# Shaping an antibody against a YolD-like protein

A helical phenylalanine stands out in this site on a YolD-like protein, a nonpolar ring on a surface that also carries glutamates and arginines. The binder is an antibody Fv. All structures are computed, and whether a change raises or lowers binding is a prediction that no measurement has checked.

Target sequence: MAKAKVAKRPTRDEFELEELGNQLVDAKNEDSEILLTVWGRSEQVRGVIVNMDSRTRLVHVQDAEVLNKVPFMDIMRVDYPRD

Starting design: VH: QVQLVQSGAEVKKPGSSVKVSCKASGGSLLIYMVGWVRQAPGQGLEWVGSVTLLFDSTNYARKFQGRVTITADKSSNIAYMELTSLRFEDTAVYYCARGFALGEARDDSLGIYTFSVWGQGTTVTVSS VL: QSALTQPPSASGSPGQSVTISCTGTYNDIEDYEPLSWYQQHAGKVPKLMIFEASPRPSGVPDRFSGSKSGNTASLTVSGLQAEDEADYYCSSSDVEKLIIVFGGGTKLTVL

Numbering is sequential along each chain and follows no antibody scheme. Binder residues are marked heavy or light, and all others belong to the target. Each design is built from, and compared with, the best so far, called the incumbent.

## 1. What does light L98E do?

Light Leu98, in CDR-L3, rests against Arg55. The design comes out ahead in the prediction and becomes the incumbent. Light Glu98 keeps that contact and adds hydrogen bonds to Ser54 and the Arg55 backbone, although heavy Gly103 loses its backbone bond to Arg57. A carboxylate probably suits this polar, positively charged loop better than a hydrocarbon does.

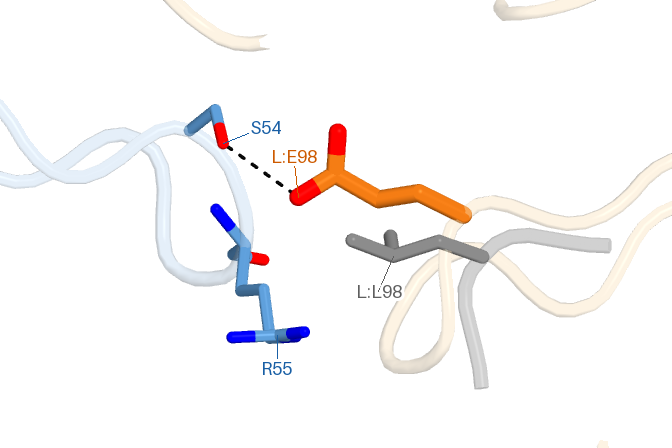
Light L98E beside Ser54 and Arg55, with the old side chain gray, the new one orange and target residues blue. The close-ups each come from a single predicted structure, whose polar contacts are dashed; the text counts only contacts that most of the models share.

## 2. How does heavy S28R + L30I fare?

In CDR-H1, heavy Ser28 hydrogen-bonds to Glu18, and heavy Leu30 lies against Gly21 and Asn22. The pair underperforms in silico and is dropped. Heavy Arg28 bonds to Glu18 through its backbone instead, while heavy Ile30 trades its predecessor's contacts for Glu18. Uncovering that stretch of target helix may be the cost, though either change could be responsible.

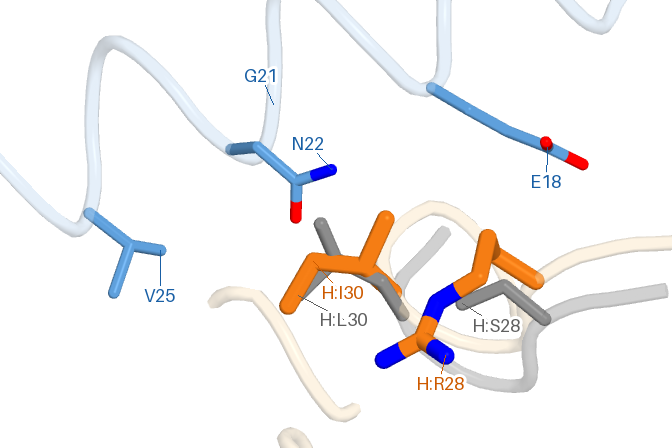
Heavy S28R + L30I with Glu18, Gly21, Asn22 and Val25.

## 3. What follows from heavy S28A + L54I + F55P?

Heavy Ser28 bonds to Glu18. In CDR-H2, heavy Leu54 meets Gly21 and Phe72, and heavy Phe55 covers Met52, Asp53, Ser54 and Arg57. The prediction puts this design far behind, so the incumbent stays. No reliable pose emerges. Proline may disturb the loop as well as removing the aromatic surface, but the changes cannot be separated.

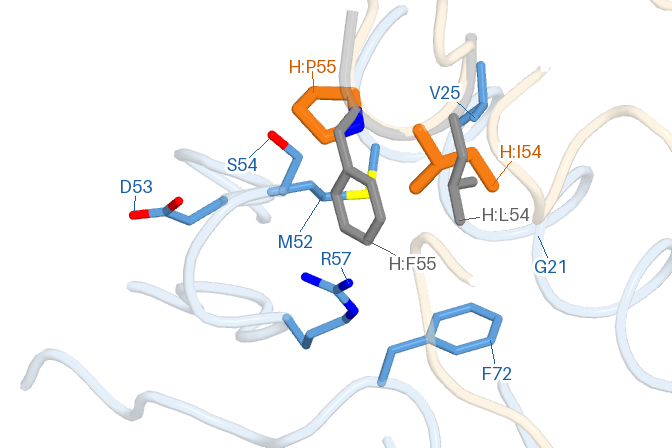
Heavy L54I + F55P with target residues including Gly21, Met52, Arg57 and Phe72.

## 4. Where does heavy L30F + G103Q land?

Heavy Leu30 contacts Gly21 and Asn22, while heavy Gly103, in CDR-H3, only grazes Arg57 and Met73. This design outperforms the incumbent in silico, and both changes carry forward.

Heavy Phe30 keeps the helix contacts, and heavy Gln103 reaches Leu17 and Met73 while hydrogen-bonding to the Arg12 backbone. The pose shifts: the heavy Ser28 backbone bonds to Glu14, light Glu96 forms a salt bridge with Arg55, and heavy Arg98 loses its bridge to Glu14. Fuller packing plausibly helps, though neither change earns the credit alone.

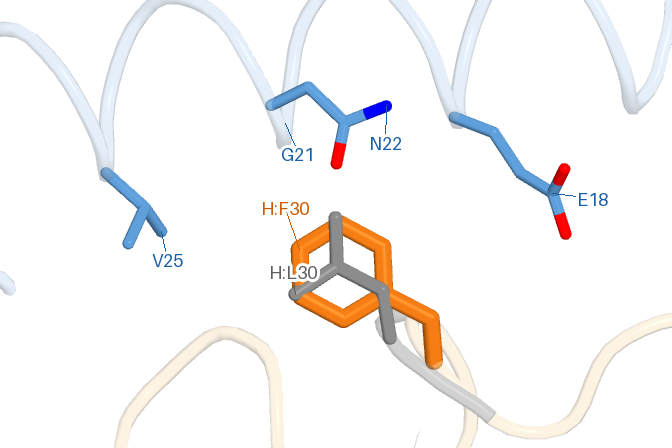
Heavy L30F beside Glu18, Gly21, Asn22 and Val25.

## 5. What happens with heavy S28N + Y113F?

Heavy Ser28 now bonds to both Glu14 and Glu18, and heavy Tyr113, in CDR-H3, brushes Ser54 and Arg55. The design comes out far behind in the prediction and is discarded. Heavy Asn28 touches Glu18 but makes neither bond, and heavy Phe113 skims Arg57. The lost bonds are a likely cause, although removing the tyrosine hydroxyl may contribute.

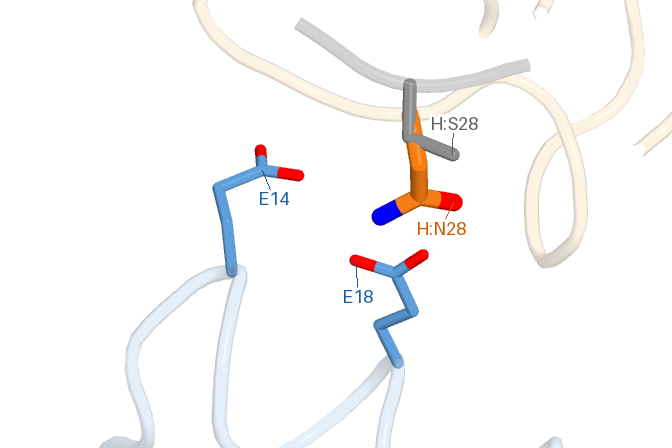
Heavy S28N next to Glu14 and Glu18.

## 6. How does heavy D56G + S109T compare?

Heavy Asp56, in CDR-H2, has no lasting target contact, and heavy Ser109, in CDR-H3, just reaches Arg57. In silico the pair underperforms, leaving the incumbent in place. Heavy Thr109 settles against Arg57 and heavy Gly56 stays unengaged, so the contacts do not explain the loss.

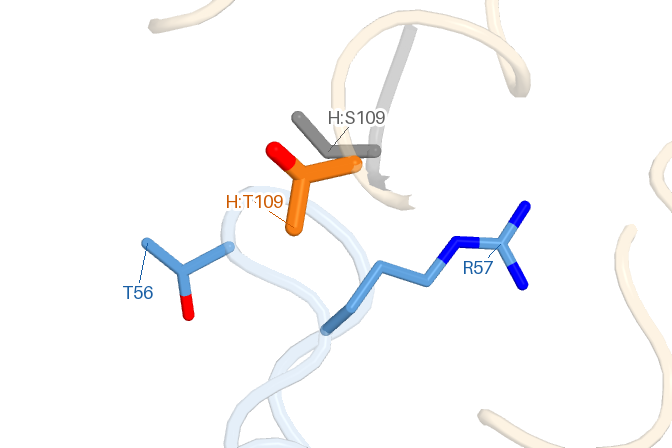
Heavy S109T near Thr56 and Arg57.

## 7. What is the effect of heavy L54S?

Heavy Leu54 nestles among Gly21, Met52 and Phe72. This single change falls far behind in the prediction and is rejected. The complex cannot be modelled with confidence. Serine is probably too small and polar to replace leucine against this hydrophobic patch.

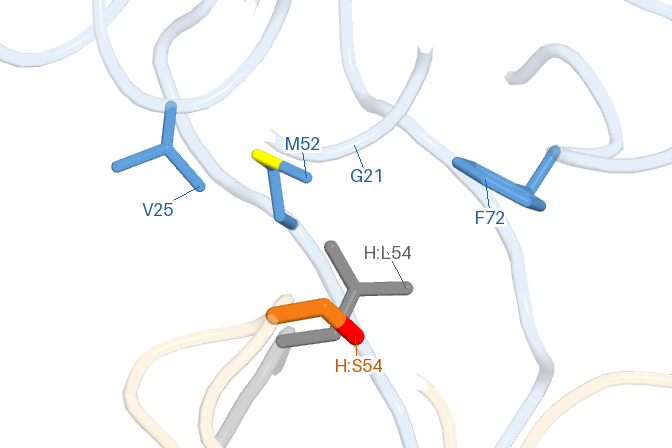
Heavy L54S among Gly21, Val25, Met52 and Phe72.

## 8. What comes of heavy L54A + light E98T?

Heavy Leu54 occupies the patch at Phe72, while light Glu98 bonds to Ser54 and leans on Arg55. The design underperforms badly in silico, and neither change is kept. Heavy Ala54 only grazes Val25 and Met52, and light Thr98 hardly reaches Arg55. Both side chains seem too short, and new contacts from heavy Ile31 to Arg57 and Phe72 apparently fail to compensate.

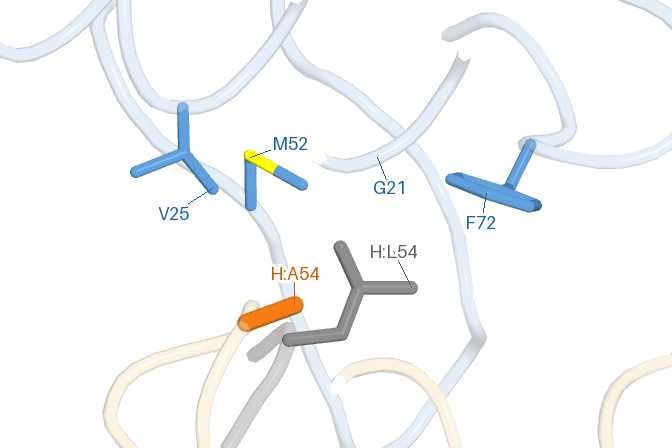
Heavy L54A with Gly21, Val25, Met52 and Phe72.

## 9. How does heavy F55K turn out?

Heavy Phe55 spreads across Met52, Asp53, Ser54 and Arg57. With lysine there, the design comes out far behind in the prediction and is set aside. Its placement on the target is uncertain. The likely problems are the loss of a broad, flat packing surface and a new positive charge near Arg57.

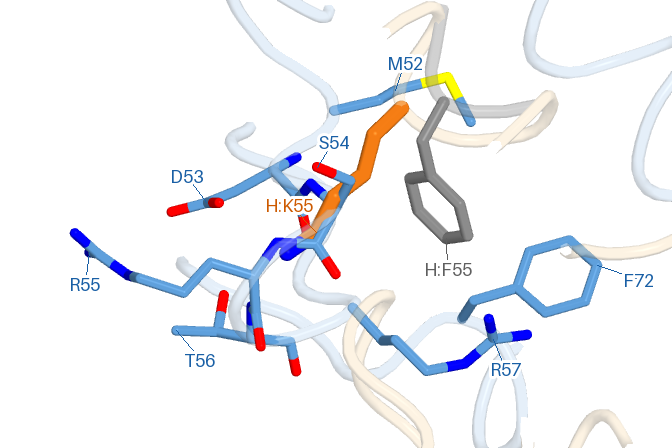
Heavy F55K laid onto the earlier design's pose, with target residues including Met52, Asp53, Ser54 and Arg57.

## 10. What about heavy L54Y + heavy F55V + light E98D?

Heavy Leu54 and heavy Phe55 share the surface around Met52, and light Glu98 engages Ser54 and Arg55. The incumbent stays, as this design underperforms by a wide margin in silico. Without a dependable pose, the cause is conjecture: tyrosine adds bulk and polarity, valine removes a ring, and aspartate shortens the acid's reach.

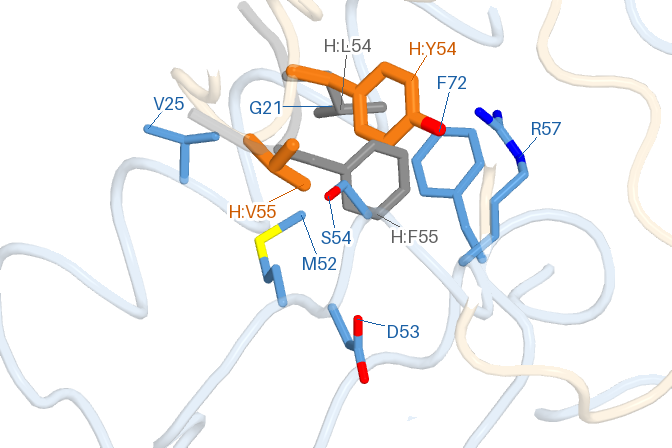
Heavy L54Y + F55V laid onto the earlier design's pose, near Gly21, Met52, Arg57 and Phe72.

## 11. What does heavy S28A + Y32W bring?

Heavy Ser28 bonds to Glu14 and Glu18, and its CDR-H1 neighbor heavy Tyr32 also bonds to Glu14. The prediction places the pair far behind, and it is dropped. Heavy Trp32 retains a bond to Glu14 and lies against Leu17, but heavy Ala28 only brushes the two glutamates. Losing the serine's bonds may matter most, though the larger ring could share the blame.

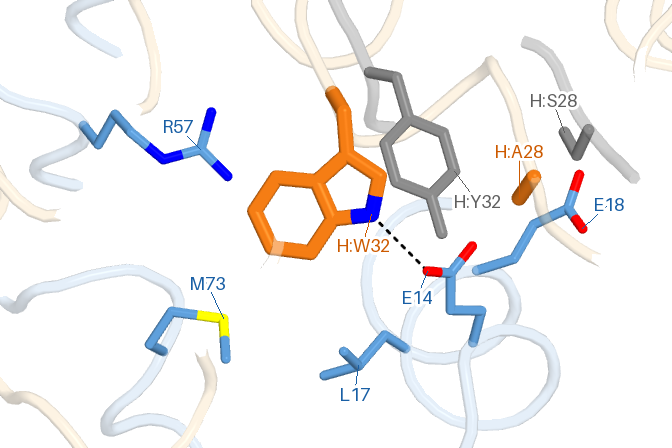
Heavy S28A + Y32W with Glu14, Leu17, Glu18, Arg57 and Met73.

## 12. How does heavy A101I + D107S + S109P fare?

In CDR-H3, heavy Ala101 and heavy Asp107 make no consistent target contact, and heavy Ser109 skims Arg57. The design comes out ahead in the prediction and takes over as incumbent.

Of the new residues, only heavy Ile101 even grazes the target, at Arg57. Elsewhere, heavy Glu104 gains a salt bridge with Arg9 and heavy Ile112 eases away from Arg57. These contacts explain little. Proline may help settle the loop's shape, but its contribution is not isolated.

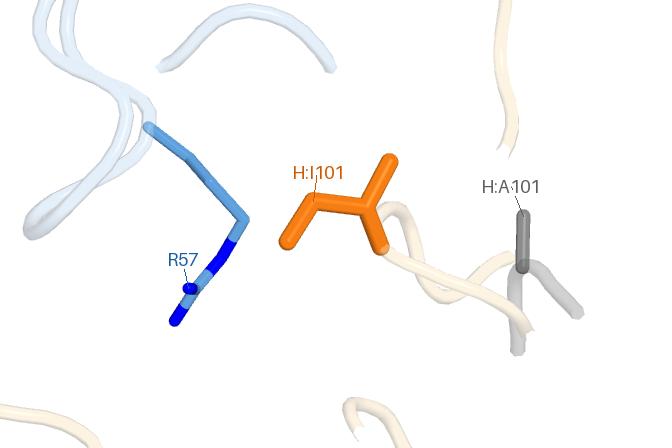
Heavy A101I near Arg57, with the old binder laid onto the new pose.

## 13. Where does heavy S28T + I112Y stand?

Heavy Ser28 bonds to Glu14 and Glu18, while heavy Ile112, in CDR-H3, lightly touches Arg57. The prediction is about level, so the incumbent remains. Heavy Thr28 loses the bond to Glu18 but keeps its backbone bond to Glu14 and lies against both, and heavy Tyr112 rests on Arg57. Threonine may resemble serine enough to preserve the local fit.

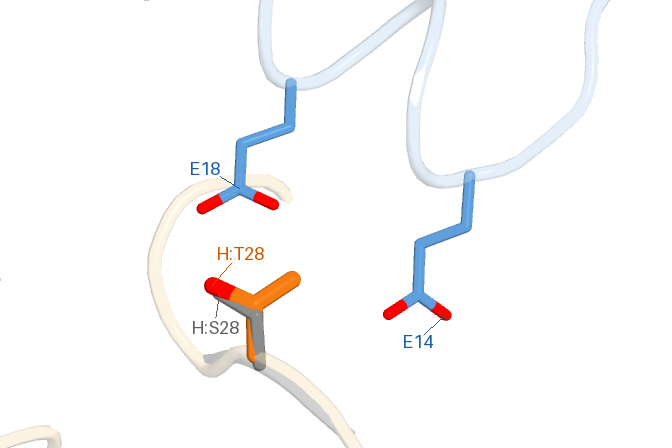
Heavy S28T beside Glu14 and Glu18.

## 14. What does heavy I112Y do alone?

Heavy Ile112 again starts with only a glancing contact at Arg57. The design roughly ties in silico and is not adopted. Heavy Tyr112 presses against Arg57, apparently to no net benefit. This also suggests that heavy S28T is close to neutral in the previous design.

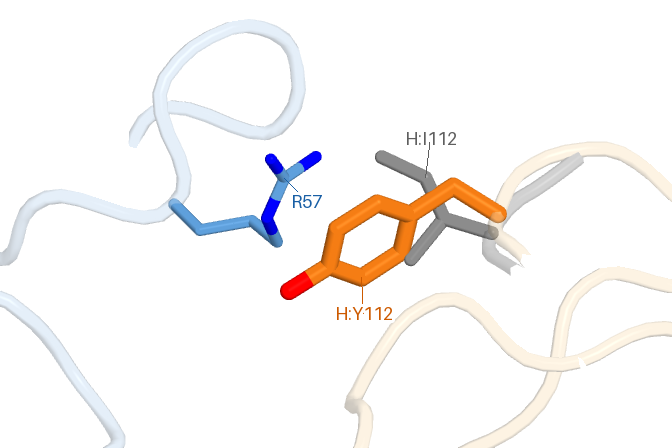
Heavy I112Y next to Arg57.

## 15. What follows from heavy L53Q + heavy D108N + light S93G?

Heavy Leu53 (CDR-H2), heavy Asp108 (CDR-H3) and light Ser93 (CDR-L3) all lack stable target contacts. This design comes out about even in the prediction, and the incumbent holds. The replacements do not engage the target either, which probably explains the tolerance.

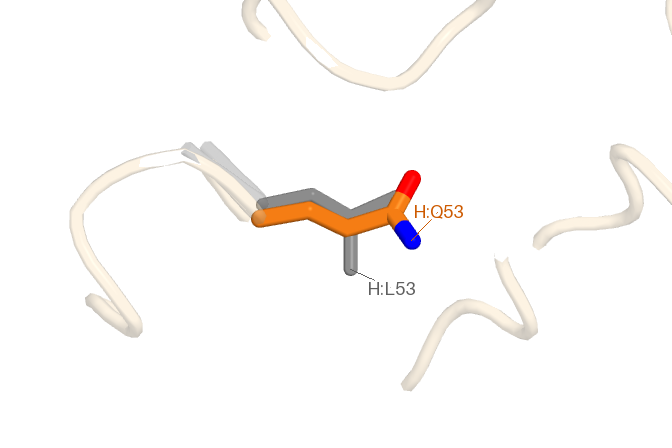
Heavy L53Q, with no target residue close enough to be drawn.

## 16. How does heavy L54Y + light E96I compare?

Heavy Leu54 sits against Gly21, Met52 and Phe72, and light Glu96, in CDR-L3, forms a salt bridge with Arg55. The pair underperforms severely in silico and is discarded. No trustworthy pose is found. Tyrosine may fit the hydrophobic patch poorly and isoleucine cannot pair with a charge, so either could be at fault.

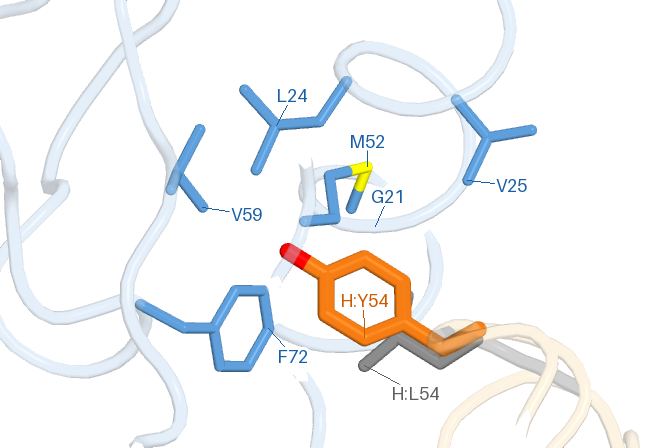
Heavy L54Y among Gly21, Leu24, Val25, Met52, Val59 and Phe72.

## 17. What happens with heavy E104D + light S54N?

Heavy Glu104, in CDR-H3, forms salt bridges with Arg9 and Arg12 and touches Met73. Light Ser54, in CDR-L2, has no regular target partner. The prediction shows little difference, and neither change is kept. Heavy Asp104 retains Met73 but loses both bridges, while light Asn54 stays unengaged. The bridges may be worth little, as is common where water competes for charged groups.

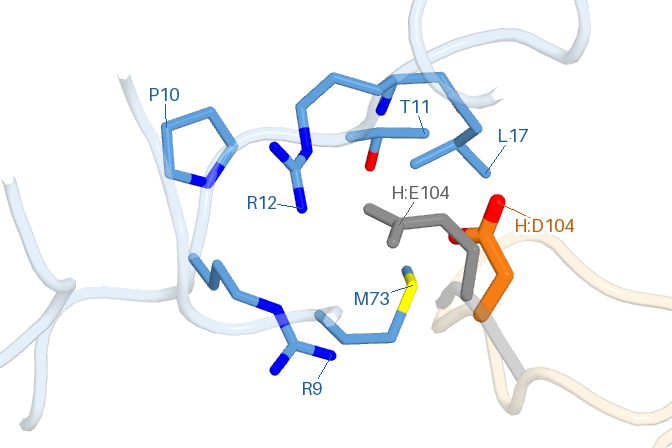
Heavy E104D with target residues including Arg9, Arg12 and Met73.

## 18. What comes of heavy S28G + L54W?

Heavy Ser28 bonds to Glu14 and Glu18, and heavy Leu54 contacts Gly21, Met52 and Phe72. The design lands far behind in the prediction and is rejected. Heavy Trp54 reaches the same partners, but heavy Gly28 loses the serine's bonds. That loss, strain from the bulky ring, or both could account for the result.

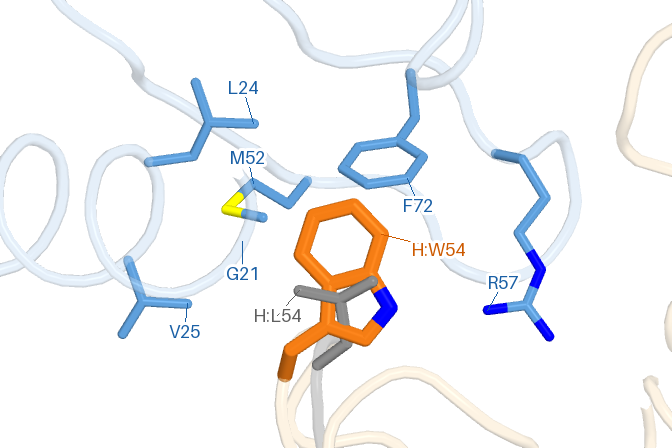
Heavy L54W with target residues including Gly21, Met52 and Phe72.

## What does this target want from a binder?

Design 12 is the overall best and comes out far ahead of the start in the prediction. It carries light L98E together with heavy L30F + A101I + G103Q + D107S + S109P.

Final design: VH: QVQLVQSGAEVKKPGSSVKVSCKASGGSLFIYMVGWVRQAPGQGLEWVGSVTLLFDSTNYARKFQGRVTITADKSSNIAYMELTSLRFEDTAVYYCARGFILQEARSDPLGIYTFSVWGQGTTVTVSS VL: QSALTQPPSASGSPGQSVTISCTGTYNDIEDYEPLSWYQQHAGKVPKLMIFEASPRPSGVPDRFSGSKSGNTASLTVSGLQAEDEADYYCSSSDVEKEIIVFGGGTKLTVL

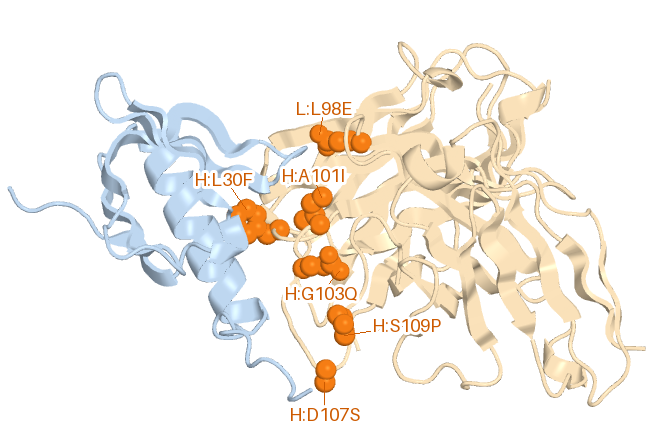
The whole final complex, with the target pale blue, the binder pale orange and side chains that differ from the start as orange spheres.

The predictions favor a hydrophobic center in CDR-H2: a medium aliphatic side chain, heavy Leu54, against Gly21, Met52 and Phe72, and an aromatic ring, heavy Phe55, across Met52, Asp53, Ser54 and Arg57. Serine at the first or lysine at the second is enough for a large loss in predicted binding. Heavy Leu102 extends the modelled packing over Phe72 and Met73.

Along the target helix, they favor a small hydroxyl side chain, serine or threonine, at heavy position 28 beside Glu14 and Glu18, with heavy Tyr32 also bonding to Glu14. At the Ser54 and Arg55 loop they favor acids, light Glu96 and light Glu98, the latter being the only gain traced to a single change. Heavy Phe30 and heavy Gln103 are supported as a pair, and the CDR-H3 changes of design 12 as a group.

The predictions argue against replacing heavy Leu54 or heavy Phe55 and, on evidence from combined changes, against removing the hydroxyl at heavy position 28. Extra contacts alone are a poor guide: neither added packing on Arg57 nor the salt bridges to Arg9 and Arg12 show a clear benefit to predicted binding.